A helical minibinder against a TetR-type protein

A proline stands at the start of a helix, next to a glutamate, on the surface of the target, a bacterial HTH tetR-type domain-containing protein. The binder is a 77-residue minibinder. All structures and outcomes here are predicted by a model, and none is measured.

Target: MTTNNLRLEQRREQIIQAALGCFIERGFHQTGMRDIAAAAGVSLGNLYNHFARKEELIAHIASLEAAELQPLLDALAQGPARAALARFAAGYLAWSLTPENLLLGTEILAELTRHPEMAATFASNQRQLCDALAATVRRGQQAGELAAHLQPELTAQLLLDVLEGQALRHALALHPEQAPVEQKLPSLLDQLLGPAR

Starting binder: MFRLMRFVRDAVRSDSPDALALTRRFKRVYRNLLARAEAGEGGRILQTPENRAFLKERLAELDRYERIAEEQERRRR

Here is the predicted structure of the unmutated complex.
Amino acid sequence: MTTNNLRLEQRREQIIQAALGCFIERGFHQTGMRDIAAAAGVSLGNLYNHFARKEELIAHIASLEAAELQPLLDALAQGPARAALARFAAGYLAWSLTPENLLLGTEILAELTRHPEMAATFASNQRQLCDALAATVRRGQQAGELAAHLQPELTAQLLLDVLEGQALRHALALHPEQAPVEQKLPSLLDQLLGPAR
Amino acid sequence: MFRLMRFVRDAVRSDSPDALALTRRFKRVYRNLLARAEAGEGGRILQTPENRAFLKERLAELDRYERIAEEQERRRR
């Protein structure tokens, strides 16, 4: 990475940090480009040199999700597969349930239906997660730890769907009578992967 | 999970001239979220005891970084 690329990346991060704060604090629709430029301490013209529209900012923020989750993905290679999947599930659920990610996540979901460029980035992020989880399931099957009948890609997709669905239901209060989702996680993993030894 | 705090941590560790301003910006964000939660706003996302405790923990971390960044600014003068 060259020195010029590092400085350009740092400048874009400064703008993204300001936009992230604005979107979490006030919401996407209530935030204008002038608000972001003021928060970032840059001119409106300078902001437009980096991002043509507000939607490009939230698309870039959505792409940071993959970077935030990379430590969870890296940890999947460590230790027995079933335990690695359990650690991922707990970490991914905890990440999904933070107030800033719940608030920002709902803003991103609202924009995905309107902006095809965001959908491609989100699909790529989901594919990366699913592929890493599927590889981990296959590793557990090869080691005799996980049942041979599990379909790795389907199992990975189901794990993500359950975790994401539980976080969304929590954020929207759709099932207030149910036990907290983190209390259900061991049972969910037992259903999906089989019981721990 | 702490990537947002990593922006502040990295700026403070590198003695960035922007570290104090960045820290104060994120403090304002978390203060506003906590104030919304205490006012009964933000829906269920902000109303759980767990999420309020999380916001307070973030503010405590940012208070520590702010103090370090203030000392760094004084040293430069």

The starting design has no reliable modelled position on the target. Each round makes replacements in the binder and is compared with the running best.

Round 1 tries R25N/F54R, and predicted affinity stays about level. Removing a positive charge from the binder's second helix and adding one to its third still yields no dependable pose. The start remains the running best.

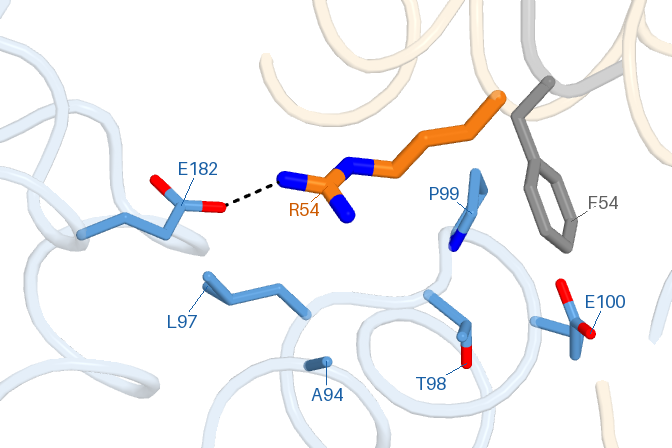
F54R near target T98, P99 and E100, with the old side chain gray, the new one orange and target residues blue. Throughout, dashed lines are the polar contacts of just the one model drawn; the text follows the consensus of the predictions, so the two can differ.

In round 2, F7W/R44A/T48Q makes the modelled interaction much stronger, and all three are carried forward. A credible complex now appears. Binder W7, in the first helix, lies against target I16, Q17, L20 and L64 and hydrogen bonds to E13, plausibly because tryptophan offers a broader ring than phenylalanine and a hydrogen-bond donor. In the binder's loop, A44 grazes target A171, while Q48 hydrogen bonds to target H170 and the backbone of H170 and A171. The gain cannot be assigned to any one replacement.

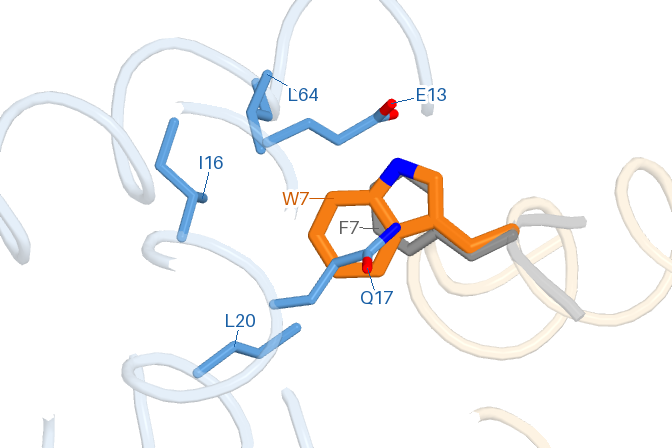
F7W among target E13, I16, Q17, L20 and L64.

Round 3, Q48R, is predicted to be harmless. Arginine still hydrogen bonds to target H170 and rests against it, but gives up glutamine's backbone bonds. Other contacts come and go, including a new salt bridge from binder R6 to target E68. Either long polar side chain seems to suit this spot, and Q48 stays.

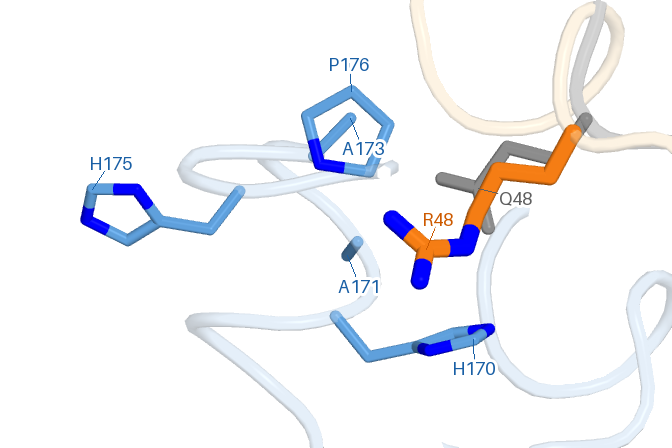
Q48R beside target H170, A171 and A173.

With F2Y/R58L in round 4, predicted affinity falls steeply. Binder F2, near the chain's start, had nestled among target L20, I24, E100 and N101, whereas tyrosine touches T98 instead. In the third helix, leucine cannot keep the salt bridge from binder R58 to target E100, and binder Y30 also leaves E100. Either replacement could be responsible, and neither is kept.

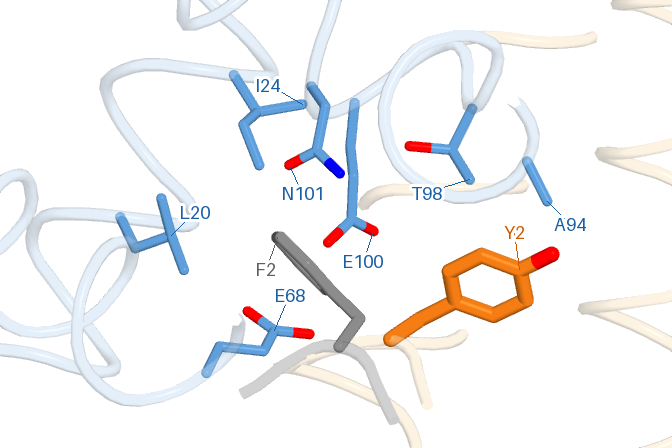
F2Y with target L20, I24, T98, E100 and N101.

Round 5 brings I45V/L55F, which outperforms in silico and becomes the running best. The smaller valine in the loop keeps isoleucine's contacts with target P99, L102 and L103 and adds A171. In the third helix, F55 extends leucine's contact with target P99 to E100. Proline is a good partner for aromatic rings, so the pair may cover this patch more snugly, though their separate effects are unknown.

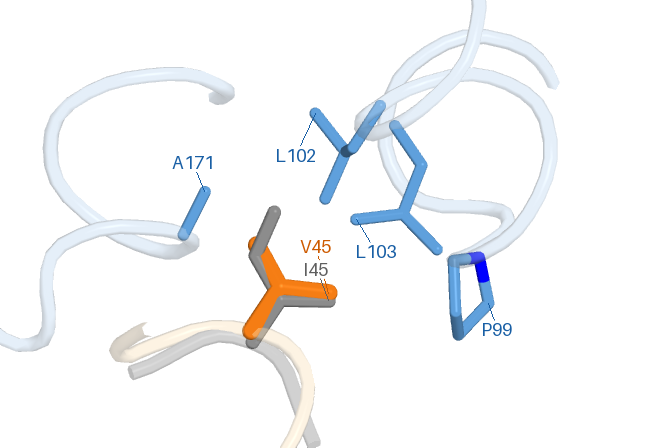
I45V against target P99, L102, L103 and A171.

Round 6's F2E/W7L/F55A is expected to hurt badly, and is dropped. The binder no longer settles into a trustworthy pose. Three aromatic rings vanish together: F2 and W7 from around target L20, and F55 from P99 and E100. Lost nonpolar surface is a likely cause, perhaps compounded by placing a glutamate near target E100.

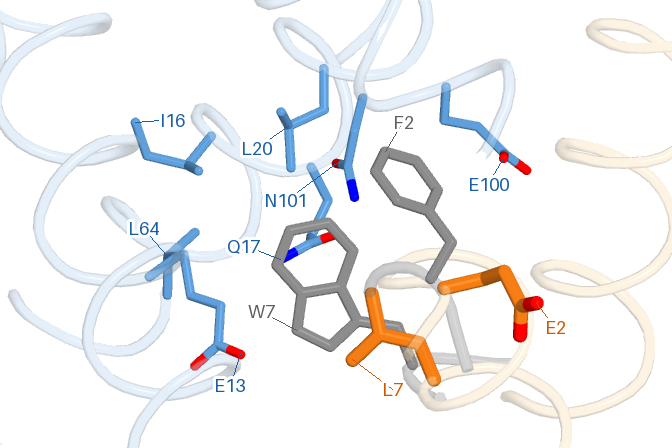
F2E and W7L with target Q17, L20, L64, E100 and N101.

For F2L/N32H/F54Y in round 7, the modelled interaction is about as strong as before, so the running best stands. Binder L2 makes no lasting contact, but binder L4 and V29 pick up target I24. Histidine at binder position 32 still touches target E25 without asparagine's hydrogen bond, and binder Y54 trades contact with target T98 for a hydrogen bond to E100. F2 is evidently dispensable in this combination, possibly because the gains offset its loss.

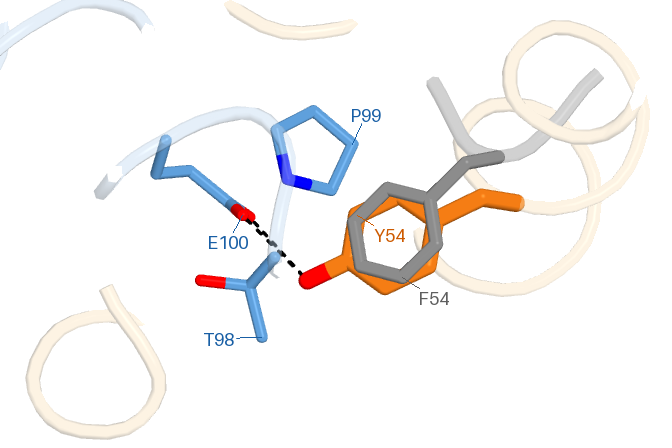
F54Y beside target T98, P99 and E100.

Round 8, L22A/A44L/R58Q, underperforms in silico and is set aside. Shortening binder L22 in the second helix removes its contact with target Q17, while L44 reaches only target L172, as alanine did. Neutral Q58 loses the salt bridge to target E100. This echoes round 4 and suggests that the charge matters, although R58 is not changed alone in either round.

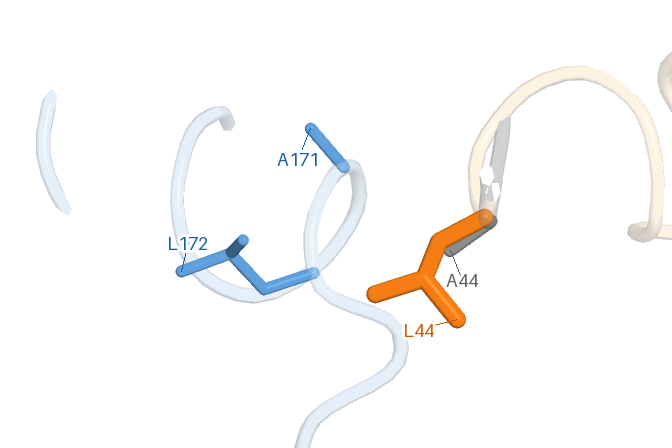
A44L next to target A171 and L172.

In round 9, F2I/R36Y/F55L is predicted to be very harmful and is not kept. No convincing complex remains. The replacements remove the F2 and F55 rings along with binder R36, which hydrogen bonded to the backbone of target E25. Leucine at position 55 supported a pose in round 2, so it is unlikely to be the whole explanation.

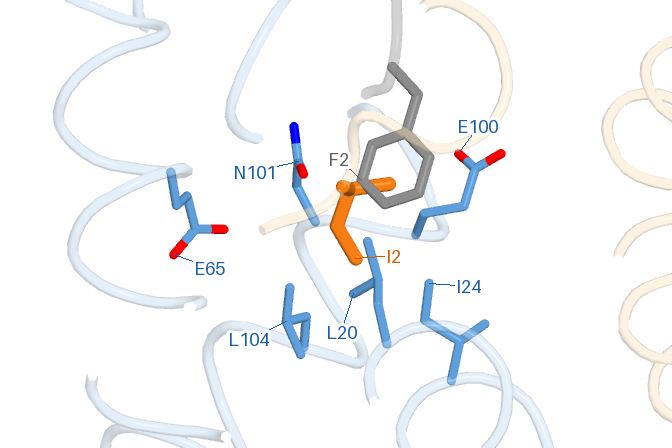
F2I, laid onto the earlier design's pose, near target L20, I24, E100 and N101.

Round 10 makes R3Y/L33E/R36M, and predicted affinity falls sharply, leaving the running best unchanged. Again the pose is uncertain. Binder R3 had formed a salt bridge with target E68 and a hydrogen bond to the backbone of L64, while binder L33 lay on target I24 and E25. Swapping two arginines for neutral residues and putting a glutamate by target E25 probably suits this acidic surface poorly.

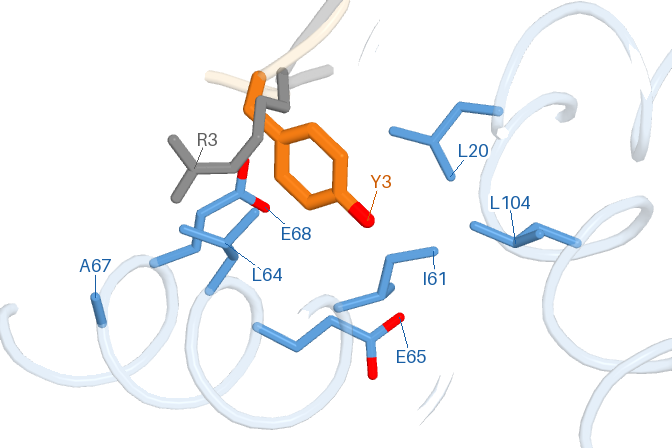
R3Y near target L64, E65 and E68.

F54T, alone in round 11, is expected to help and joins the running best. Phenylalanine touched target T98 and P99, and the smaller threonine touches only P99. Meanwhile binder R3 takes over from F2 in contacting target L20. These contacts do not explain the gain, but the position clearly does not need a ring.

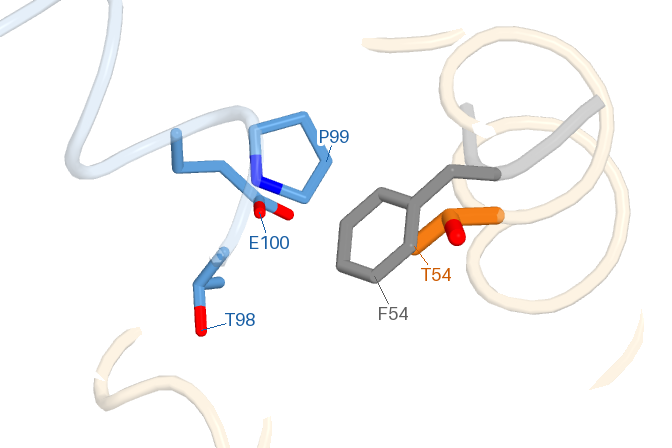
F54T alongside target T98, P99 and E100.

Round 12's R28K/N51S/R64E leaves predicted affinity essentially unchanged and is not adopted. Binder positions 28 and 64 have no persistent target contact before or after, which may be why even a charge reversal is tolerated. Serine at position 51 touches target P99 just as asparagine does.

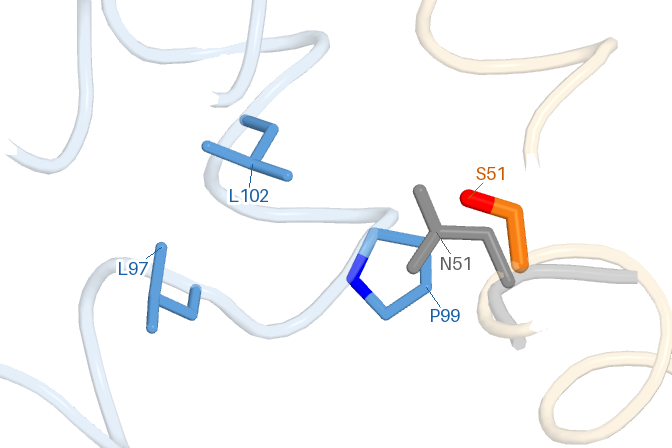
N51S near target L97, P99 and L102.

The modelled interaction gets weaker with L4M/W7M in round 13, and both are discarded. Binder M4 keeps leucine's contact with target L20. M7 still meets target Q17 and L20 but no longer reaches L64. A flexible chain probably spans this patch less well than tryptophan's broad ring, though L4M may contribute.

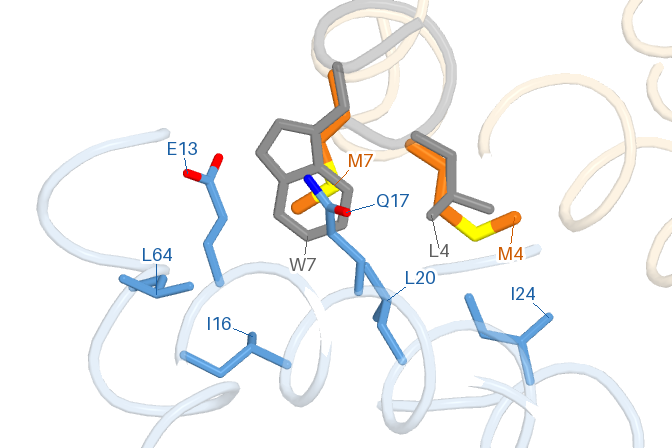
W7M and L4M with target Q17, L20 and L64.

Round 14 tests R36K/N51S, which is predicted to be harmless, and the running best holds. Lysine preserves arginine's positive charge and its hydrogen bond to the backbone of target E25, and serine again stays against target P99. Binder R3 slips off target L20 at no evident cost.

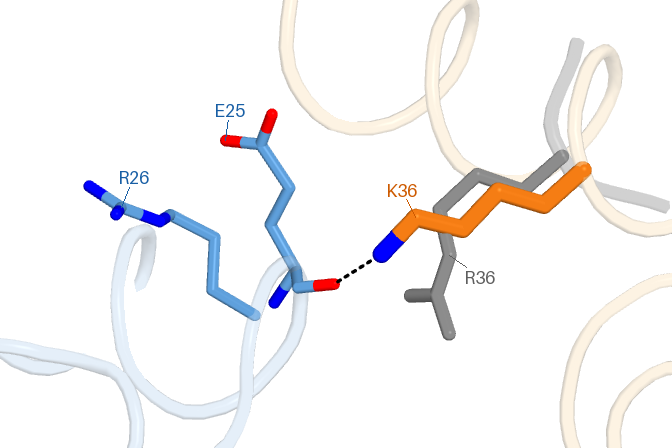
R36K beside target E25 and R26.

In round 15, V29A/F55N underperforms severely in silico and is rejected. The model cannot place the binder with confidence. Binder V29 had fitted against target G21 and E25, where glycine leaves room that alanine may fail to fill. Polar asparagine also replaces the ring over target P99, so both replacements strip away nonpolar packing.

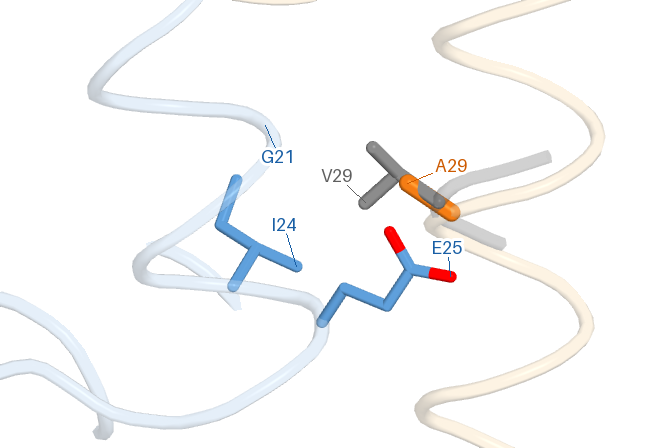
V29A facing target G21, I24 and E25.

The best design overall is the one from round 11, carrying F7W/R44A/I45V/T48Q/F54T/L55F. It has a confidently modelled interface and far higher predicted affinity than the start.

Final binder: MFRLMRWVRDAVRSDSPDALALTRRFKRVYRNLLARAEAGEGGAVLQQPENRATFKERLAELDRYERIAEEQERRRR

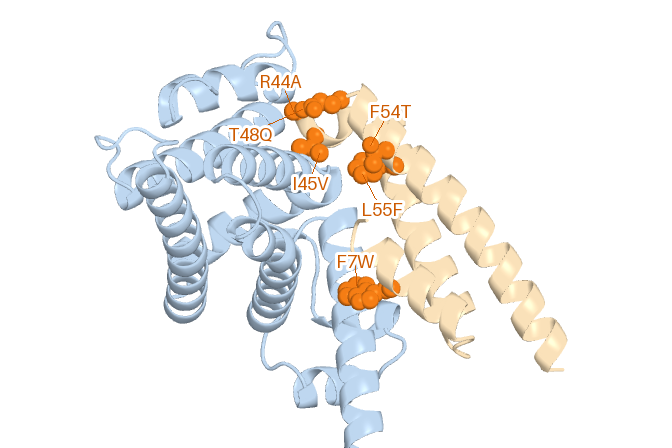
The final complex, with the target pale blue, the binder pale orange and side chains that differ from the start as orange spheres.

The predictions favor nonpolar cover for two target patches. Around target Q17, L20 and L64, they favor tryptophan at binder position 7. Around target P99, they favor valine at 45 with phenylalanine at 55, and threonine over phenylalanine at 54. Binder V29 and L33 add packing along target G21, I24 and E25. Nearby, the favored design has arginines at 3 and 58 for target E68 and E100, arginine or lysine at 36 for the E25 backbone, and glutamine or arginine at 48 for H170.

Binder positions 28, 51 and 64 look tolerant, while F2 is replaced without predicted loss only by leucine, in combination. The predictions argue against shrinking positions 7, 29 and 55, removing the positive charges at 3, 36 and 58, or facing the target's glutamates with acidic residues. Those warnings come from combined replacements, so each is less certain for a single position.